Biochemist: The target is an iron-containing alcohol dehydrogenase family protein from Pseudomonas.
Target sequence: MTNTKDINSTKLTRTHAAYFEQYVEDLFRRALTEVCEVDANVNAMLALIDFKEYGKRFGEEVFKHCSYQDLKYAEKALADERVIRATEAINQAVANIKVSKDDGINHEVDARFIISGAFSQSDMVDALSESSQEVQAKAIEILLTQAAE
Starting binder sequence: SEKRRQFLETVGRSVARARSFEQLENNFNFNYNVLSQLPPGSEQKRFLIRLIEEGAELQKRRMPGKAAEIDRHMERIRRLAREMEEEERRRQ

This is the structural model for those sequences.
């Protein structure tokens, strides 16, 4: 089947087809779970989809743009336990650092440290969620005041 | 403002992103604290509550053995919103 320029002309093997079938099913399940009513209707909607055929078409389209090896590498890198653990350890350390012995004085300092030190907004939220009630209250005050401008 | 909306979106979506029940409980508590600082009945409060609800429903499917605890957290959040609106009306 010819459609466009074929940079990666590897035909789908049985292993590739199985991989993409599962990938597409997981993707649809996650999407349906996140955006619509997820009661009994998610499974009923999934049952209407020919994932074998969709996965095959999806995999053929993917191989126009990247190799199977690159796709597998990206999945492995994002799921690497060391990447996950390092991110969690950094967020924990940011949440737990205290710069003085007087907690009453430290709440604003600790809050500003977390706000400025986090790698992303998501990391900031996770770090704040693990901090004390007083640090959270101060950080929220700072962030809502700054965001209002 | 756009920055406040982005912050609230990140906060609300943390419920869906939690990877353990301990993290989920921390994220519910942080969301509760953010809600308590938003004006009663505001669009921002309704927006945040919707995101928390979506995340809570997702997490109940991921952790069905924790569904009752997740529902209690969600009820706590809904009660906060109702109590703040009632208190505002009484001061009128």
């Amino acid at each position: 089947m010819t459609n466009t320029k074929d940079i990666n002309s590897t035909k789908l093997t049985r292993t590739h087809a199985a991989y993409f079938e599962q990938y597409v099913e997981d993707l649809f399940r996650r999407a349906l779970t996140e955006v619509c009513e997820v009661d009994a209707n998610v499974n009923a909607m999934l049952a209407l989809i020919d994932f074998k055929e969709y996965g095959k078409r999806f995999g053929e389209e993917v191989f126009k743009h990247c190799s199977y090896q690159d796709l597998k590498y990206a999945e492995k890198a994002l799921a690497d336990e060391r990447v996950i653990r390092a991110t969690e350890a950094i967020n924990q350390a940011v949440a737990n650092i205290k710069v003085s012995k007087d907690d009453g004085i430290n709440h604003e300092v600790d809050a500003r440290f977390i706000i400025s030190g986090a790698f992303s907004q998501s990391d900031m939220v996770d770090a704040l969620s693990e901090s004390s009630q007083e640090v959270q209250a101060k950080a929220i005050e700072i962030l809502l005041t700054q965001a209002a401008e | 403002s756009e920055k406040r909306r982005q912050f609230l979106e990140t906060v609300g979506r943390s419920v869906a992103r939690a990877r353990s029940f301990e993290q989920l409980e921390n994220n519910f508590n942080f969301n509760y604290n953010v809600l308590s600082q938003l004006p009663p009945g505001s669009e921002q409060k309704r927006f945040l509550i919707r995101l928390i609800e979506e995340g809570a429903e997702l997490q109940k499917r991921r952790m069905p053995g924790k569904a009752a605890e997740i529902d209690r957290h969600m009820e706590r959040i809904r009660r906060l919103a109702r109590e703040m609106e009632e208190e505002e009306r009484r001061r009128q």
The structures are modelled, and whether each change helps or hurts binding is likewise a computed prediction that no measurement has confirmed.
The first candidate carries p.Arg19Ile + p.Arg61Ser. Arg19 is in the loop after the binder's helix 1 and Arg61 is in helix 3; neither steadily contacts the target. Would this variant be preferred over the working design, for now the starting sequence?

Structural biologist: No, the working design is predicted to bind far better, and it stays. Neither new residue gains a contact. Nearby, the binder's Lys3 leaves the target's Ala147 for Val35 and hydrogen-bonds to the backbone of Thr33 and Cys36, while the bond from binder Asn29 to target Gln133 disappears. Those shifts don't clearly explain so large a drop.

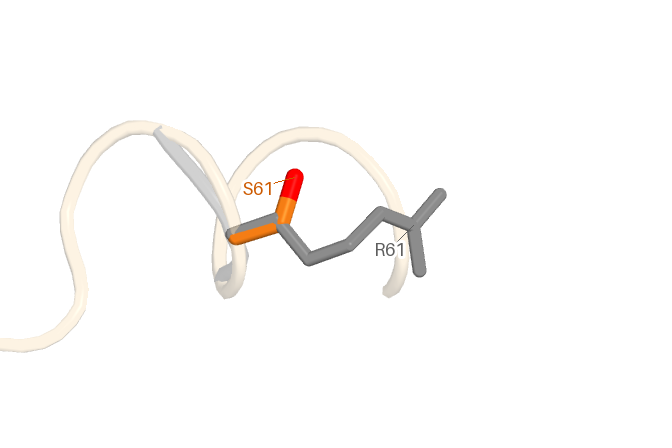
Close-up of p.Arg61Ser, with the old side chain in gray and the new one in orange; no target residue, which would be blue, is close enough to be drawn. Each close-up shows one of several predicted models, with close polar atoms joined by dashes; the discussion ignores those that don't recur across predictions.

Biochemist: Next is p.Val34Met, in helix 2. Val34 lies against the target's Ile140. What is the impact on binding strength?

Structural biologist: Predicted binding strength decreases, so the working design is unchanged. Met34 still meets Ile140 and adds Leu144, yet the Asn29 bond to Gln133 is lost. Perhaps the longer side chain crowds this spot, so that extra contact doesn't pay.

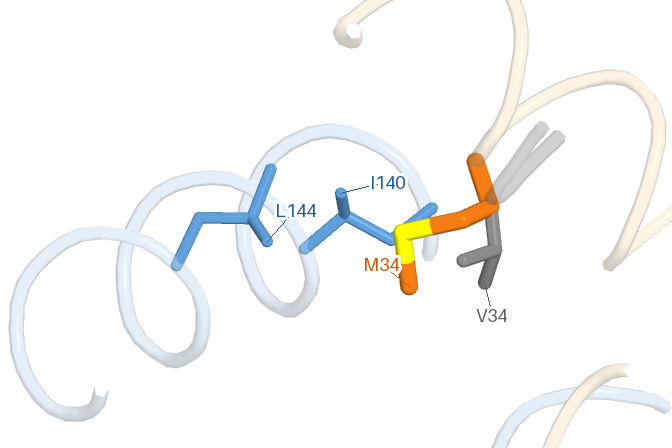
Close-up of p.Val34Met with target residues Ile140 and Leu144.

Biochemist: Now p.Arg4Tyr + p.Arg17Val, both in helix 1. Arg4 hydrogen-bonds to the backbone of target Leu144 and rests on Ala147 and Ala148; Arg17 sits at the edge of contact with Ser122 and Asp126. Does the pair push affinity up or down?

Structural biologist: Down, and by a wide margin in the predictions; the working design stands. Tyr4 covers Leu144 and Ala147 but no longer bonds to the backbone, and Val17 has no steady contact. Valine also lacks the positive charge that could suit acidic Asp126. The two changes came together, so neither can be blamed alone.

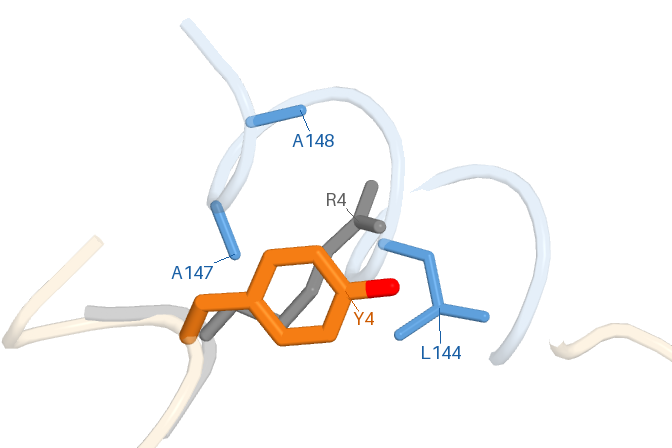
Close-up of p.Arg4Tyr, the old binder laid onto the new pose, with target residues Leu144, Ala147 and Ala148.

Biochemist: The same arginine changes again in p.Arg4Val + p.Val11Ile. Val11, also in helix 1, only grazes target Val125. Does this improve or worsen binding?

Structural biologist: It is expected to worsen it greatly, and nothing is carried forward. Val4 keeps only Ala147, losing the bond to Leu144's backbone, while Ile11 gains firmer contact with Val125. Binder Leu38 also lets go of Leu144. Valine is too short and nonpolar to replace what arginine did, which may contribute, but the pair isn't separated.

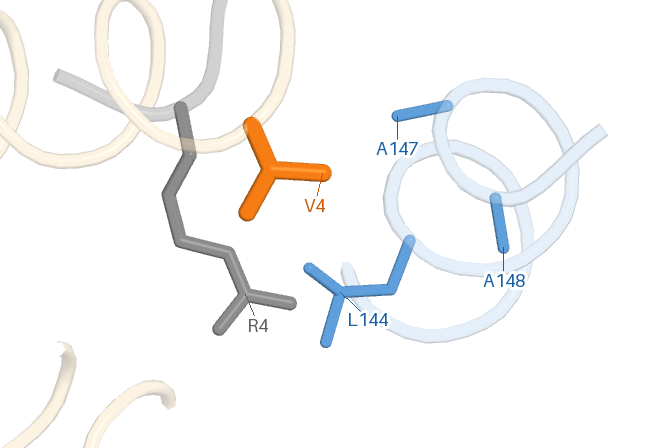
Close-up of p.Arg4Val with target residues Leu144, Ala147 and Ala148.

Biochemist: Back to helix 2 for p.Val34Trp, where valine touches Ile140. How would you characterise the effect?

Structural biologist: Unfavourable: predicted binding suffers, and the working design remains. Trp34 reaches Ile140, Leu143 and Leu144, but its neighbours rearrange. Binder Phe7 trades Leu144 for Gln121 and Val125, Lys3 leaves Ala147, and Asn29 loses Gln133. The likely problem is bulk: a large ring system gains surface here while disturbing established contacts.

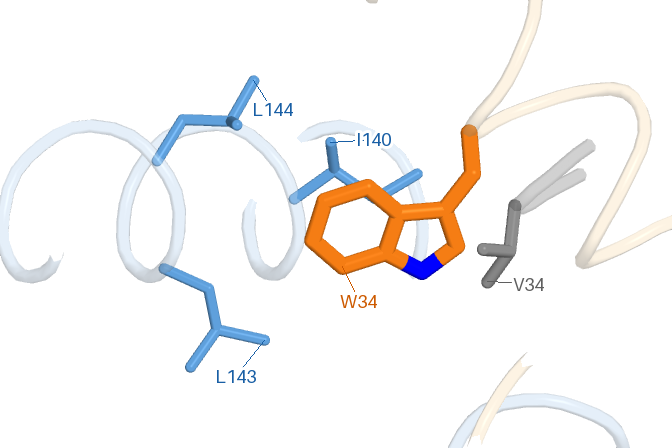
Close-up of p.Val34Trp with target residues Ile140, Leu143 and Leu144.

Biochemist: Consider p.Phe7Val + p.Arg61Ser. Phe7, in helix 1, sits among the target's Met124, Leu143 and Leu144; Arg61 has no steady contact. Is this candidate preferred over the working design?

Structural biologist: No, the working design is predicted to be much the better binder, and it is kept. Val7 touches only Val35, and the whole binder settles differently. Lys3 moves to Glu37, and binder Gln23 and Asn27 both hydrogen-bond to Asp126. Those polar gains apparently don't replace the greasy surface a phenylalanine covers, though Arg61 changed too.

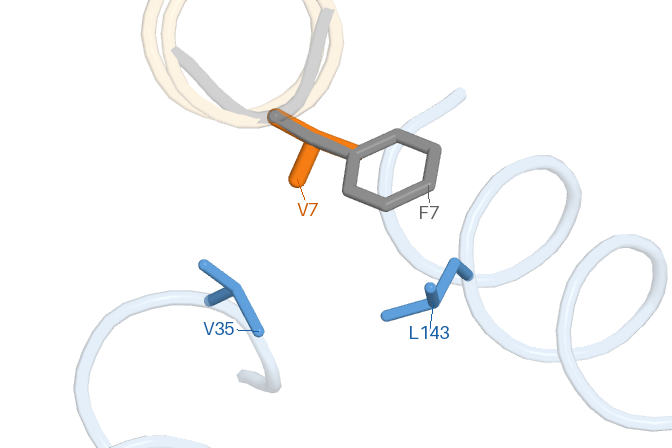
Close-up of p.Phe7Val, the old binder laid onto the new pose, with target residues Val35 and Leu143.

Biochemist: Two helix 2 glutamines change in p.Gln23Lys + p.Gln37Arg. Gln23 is marginally near target Asp126, and Gln37 lies on Ile140. What happens to binding strength?

Structural biologist: It is predicted to decrease, leaving the working design in place. Lys23 forms a salt bridge with target Glu130, and Arg37 keeps Ile140. However, the binder shifts, Lys3 loses Ala147 and Asn29 loses Gln133. One new charge pair may not compensate for those losses; which change matters more is unresolved.

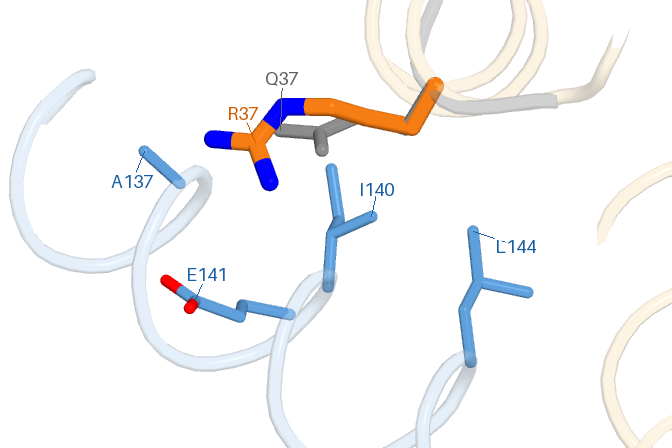
Close-up of p.Gln37Arg, the old binder laid onto the new pose, with target residues Ala137, Ile140, Glu141 and Leu144.

Biochemist: Then p.Arg17Asp + p.Arg19Ile. Arg17 hovers near the target's Ser122 and Asp126, while Arg19, in the loop, touches nothing steadily. Up or down?

Structural biologist: Down, strongly so in the predictions, and the working design holds. Neither new residue has a steady contact, and Asn29 again loses Gln133. Asp17 puts a negative charge where the target has Asp126, so repulsion is a plausible cost, but p.Arg19Ile may contribute as well.

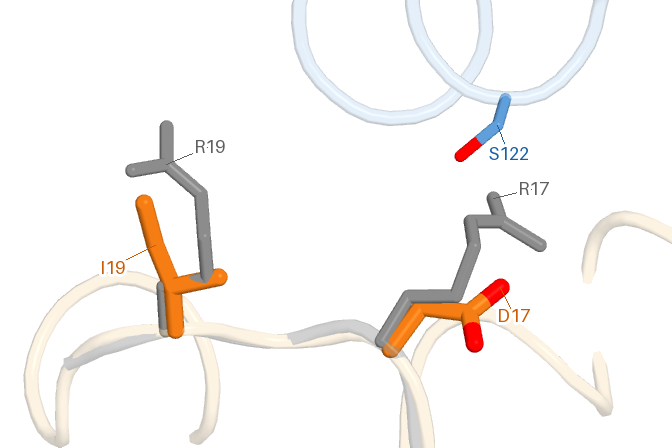
Close-up of p.Arg17Asp + p.Arg19Ile, the old binder laid onto the new pose, with target residue Ser122.

Biochemist: Here is a single change in that loop, p.Arg19Leu, again replacing an arginine without steady contacts. Does it improve or worsen binding?

Structural biologist: It is predicted to worsen binding greatly, and the working design stays. The model can't place this variant reliably on the target, so there are no contacts to interpret. The drop belongs to this change alone, but its cause remains open.

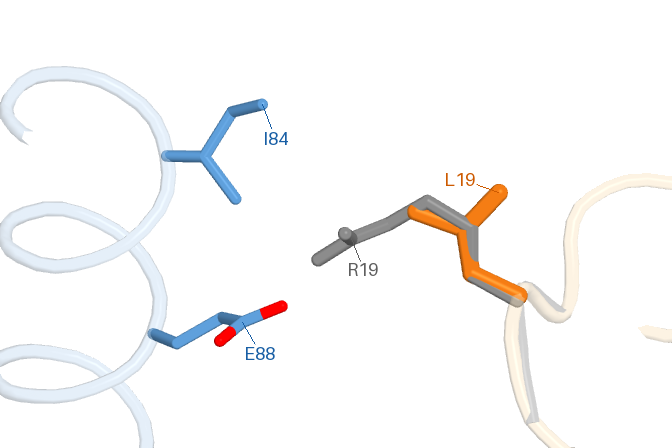
Close-up of p.Arg19Leu, the variant laid onto the earlier design's pose, with target residues Ile84 and Glu88.

Biochemist: What about p.Arg4Leu + p.Phe30Trp? Arg4 makes the Leu144 backbone bond and touches Ala147 and Ala148. Phe30, in helix 2, contacts Val125, Leu128, Ser129, Gln136 and Ile140.

Structural biologist: Unfavourable: modelled binding falls sharply, and the working design is retained. No dependable placement emerges, so new contacts can't be read. Tryptophan is larger than phenylalanine and may not fit a site already filled, but Arg4 changed at the same time.

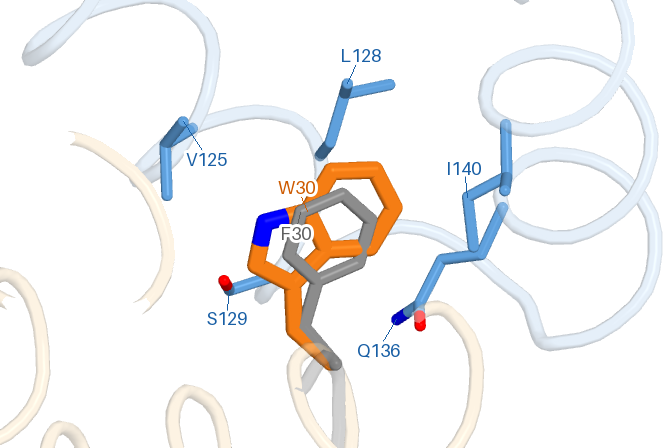
Close-up of p.Phe30Trp, the variant laid onto the earlier design's pose, with target residues Val125, Leu128, Ser129, Gln136 and Ile140.

Biochemist: Position 34 returns with p.Val34Thr, replacing the valine that rests on Ile140. Would this one be preferred?

Structural biologist: Yes, it is predicted to bind better, and it becomes the working design. Thr34 keeps Ile140, and neighbouring Gln37 gains a hydrogen bond to the backbone of target Glu141. Threonine is close to valine in size but more polar, so it probably preserves the fit.

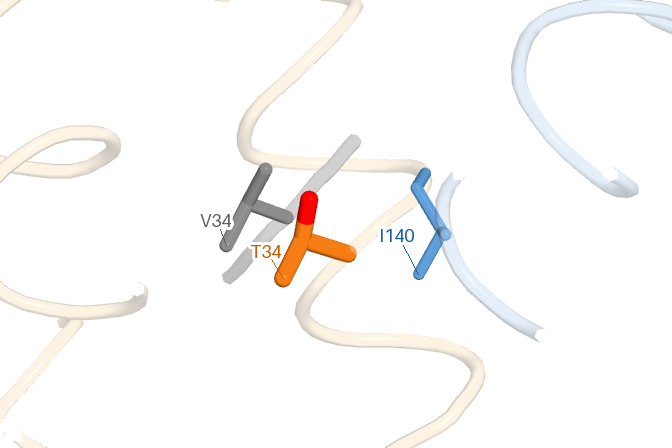
Close-up of p.Val34Thr with target residue Ile140.

Biochemist: Building on Thr34, take p.Asn26Arg + p.Arg61Asn. Asn26, in helix 2, touches target Ser129; Arg61 has no steady contact. Does binding strength change?

Structural biologist: It is predicted to be essentially unaffected, so the working design doesn't change. Arg26 touches Ser129 and Glu130, and Asn61 comes marginally near Glu37. Gln23 gains a hydrogen bond to Ser129 as Asn27 loses its own, so gains and losses may roughly cancel.

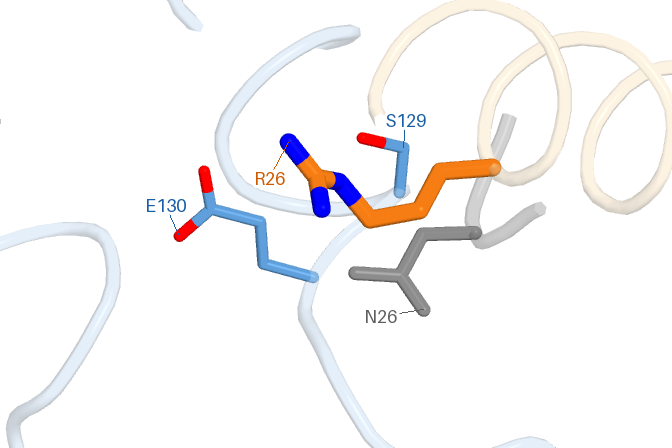
Close-up of p.Asn26Arg with target residues Ser129 and Glu130.

Biochemist: Next, p.Gln23Met + p.Arg62Pro. Gln23 is at the fringe of Asp126, and Arg62, in helix 3, lacks steady contact. Up or down?

Structural biologist: Down, by a large predicted margin; Thr34 remains the only accepted change. The variant has no trustworthy placement. Proline commonly disrupts helices, which could matter at position 62, but the methionine isn't tested separately.

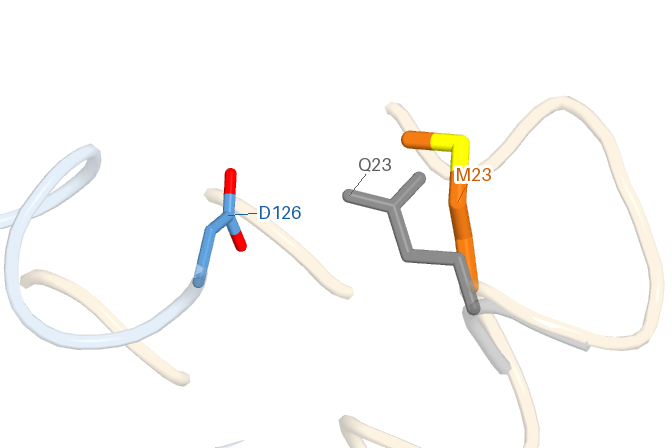
Close-up of p.Gln23Met, the variant laid onto the earlier design's pose, with target residue Asp126.

Biochemist: Now p.Asn26Val + p.Phe30Leu, both in helix 2. Asn26 touches Ser129, and Phe30 spans Val125, Leu128, Ser129, Gln136 and Ile140. Better or worse?

Structural biologist: Much worse, according to the predictions, so the working design stays. Val26 keeps Ser129, but Leu30 loses Val125 and Ile140. Arg17 also leaves Ser122, and Asn29 loses Gln133. Leucine's smaller, non-aromatic side chain probably covers less of the site, though Asn26 changed too.

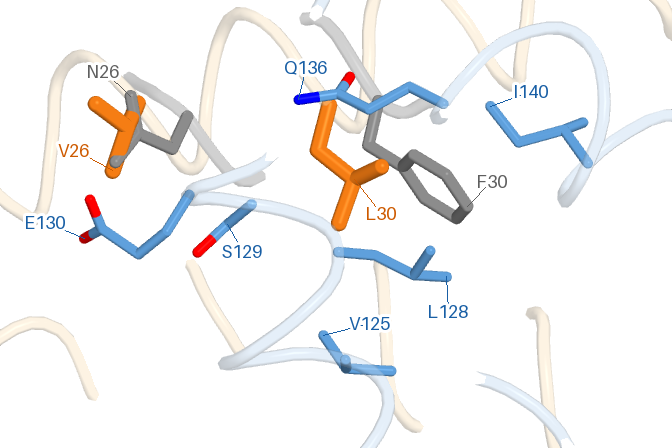
Close-up of p.Phe30Leu + p.Asn26Val with target residues Val125, Leu128, Ser129, Glu130, Gln136 and Ile140.

Biochemist: On its own, p.Phe7Met replaces the helix 1 phenylalanine set against Met124, Leu143 and Leu144. What is the effect?

Structural biologist: Unfavourable, with a large predicted loss; the working design is kept. Met7 holds Leu143 and Leu144 but swaps Met124 for Val35. With nothing else altered, the result suggests that a flexible greasy chain can't stand in for the aromatic ring.

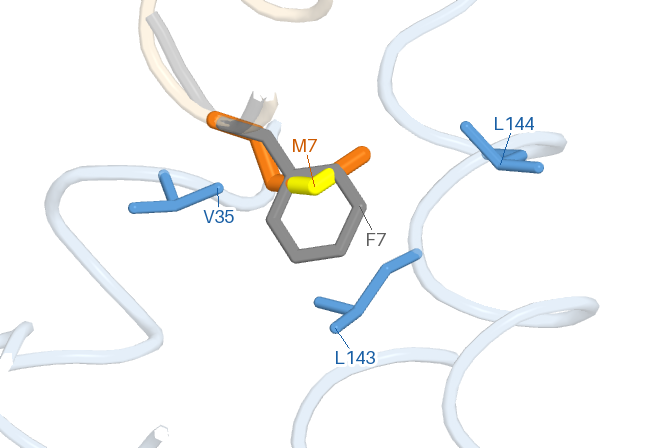
Close-up of p.Phe7Met, the old binder laid onto the new pose, with target residues Val35, Leu143 and Leu144.

Biochemist: Try p.Gln6Leu + p.Gln37Glu. Gln6, in helix 1, brushes Gln121. In the working design, Gln37 hydrogen-bonds to the backbone of Ala137 and Glu141 and lies on Ile140. Is the variant preferred?

Structural biologist: No, the working design is predicted to bind better. Leu6 still only brushes Gln121. Glu37 keeps Ile140 but loses both backbone bonds, and Thr34 loses Ile140. A negative charge near target Glu141 is a likely handicap, although the two changes aren't separated.

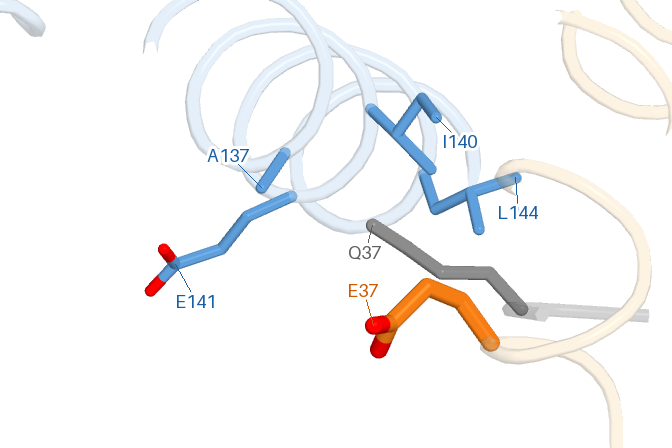
Close-up of p.Gln37Glu with target residues Ala137, Ile140, Glu141 and Leu144.

Biochemist: And p.Arg4Glu + p.Asn27His? Arg4 bonds to Leu144's backbone and covers Leu144 and Ala147; Asn27, in helix 2, hydrogen-bonds to Ser129. What happens to binding strength?

Structural biologist: It is predicted to increase, and both changes are adopted. Glu4 only skims Leu144 and Ala147, without the backbone bond, so its contacts don't explain the gain. His27 hydrogen-bonds to Asp126 instead of Ser129, a reasonable match for an acidic residue. Credit can't be divided between them.

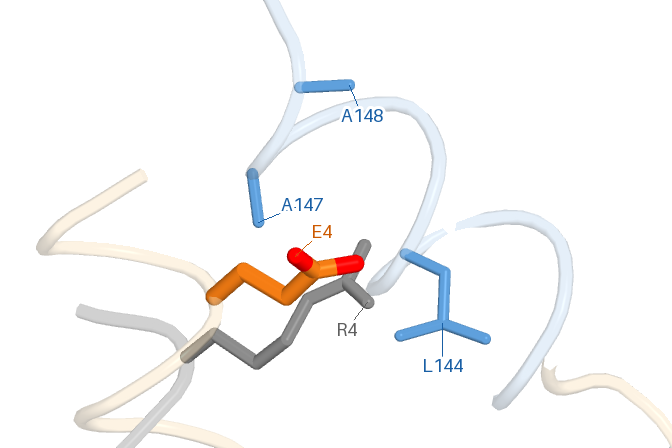
Close-up of p.Arg4Glu with target residues Leu144, Ala147 and Ala148.

Biochemist: So which design ends up best overall?

Structural biologist: This one, carrying p.Arg4Glu + p.Asn27His + p.Val34Thr, and predicted to bind far better than the start.
Final binder sequence: SEKERQFLETVGRSVARARSFEQLENHFNFNYNTLSQLPPGSEQKRFLIRLIEEGAELQKRRMPGKAAEIDRHMERIRRLAREMEEEERRRQ

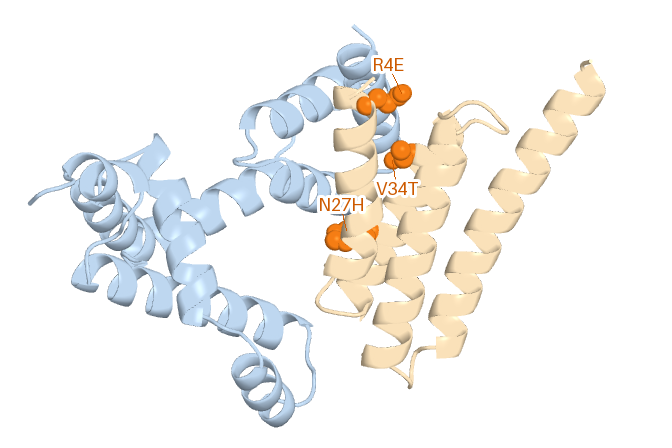
The whole final complex, with the target in pale blue, the binder in pale orange and the side chains that differ from the start as orange spheres.

Biochemist: What does this target want from a binder?

Structural biologist: The predictions favor aromatic phenylalanine at 7 and 30, against the target's greasy patches: Met124, Leu143 and Leu144 for one, Val125, Leu128 and Ile140 for the other. The evidence is cleaner at 7, where methionine fails alone; changes at 30 always came with others. Position 34 wants something compact, with threonine ahead of valine and both ahead of methionine or tryptophan. Keep glutamine at 37, where it bonds to the target's backbone; arginine and glutamate both came in weaker pairs.

Near acidic Asp126, the final model has Arg17 in a salt bridge and His27 in a hydrogen bond, so avoid acidic or greasy residues at 17, though both were tested only in pairs. At 4, tyrosine, valine and leucine all appeared in much weaker pairs and glutamate in a stronger one, so polar looks safer than greasy, without proof. Leave Arg19 alone: leucine there is costly by itself, even though no contact explains why. And don't simply count contacts: at 34, the larger side chains touch more of the target and still fare worse.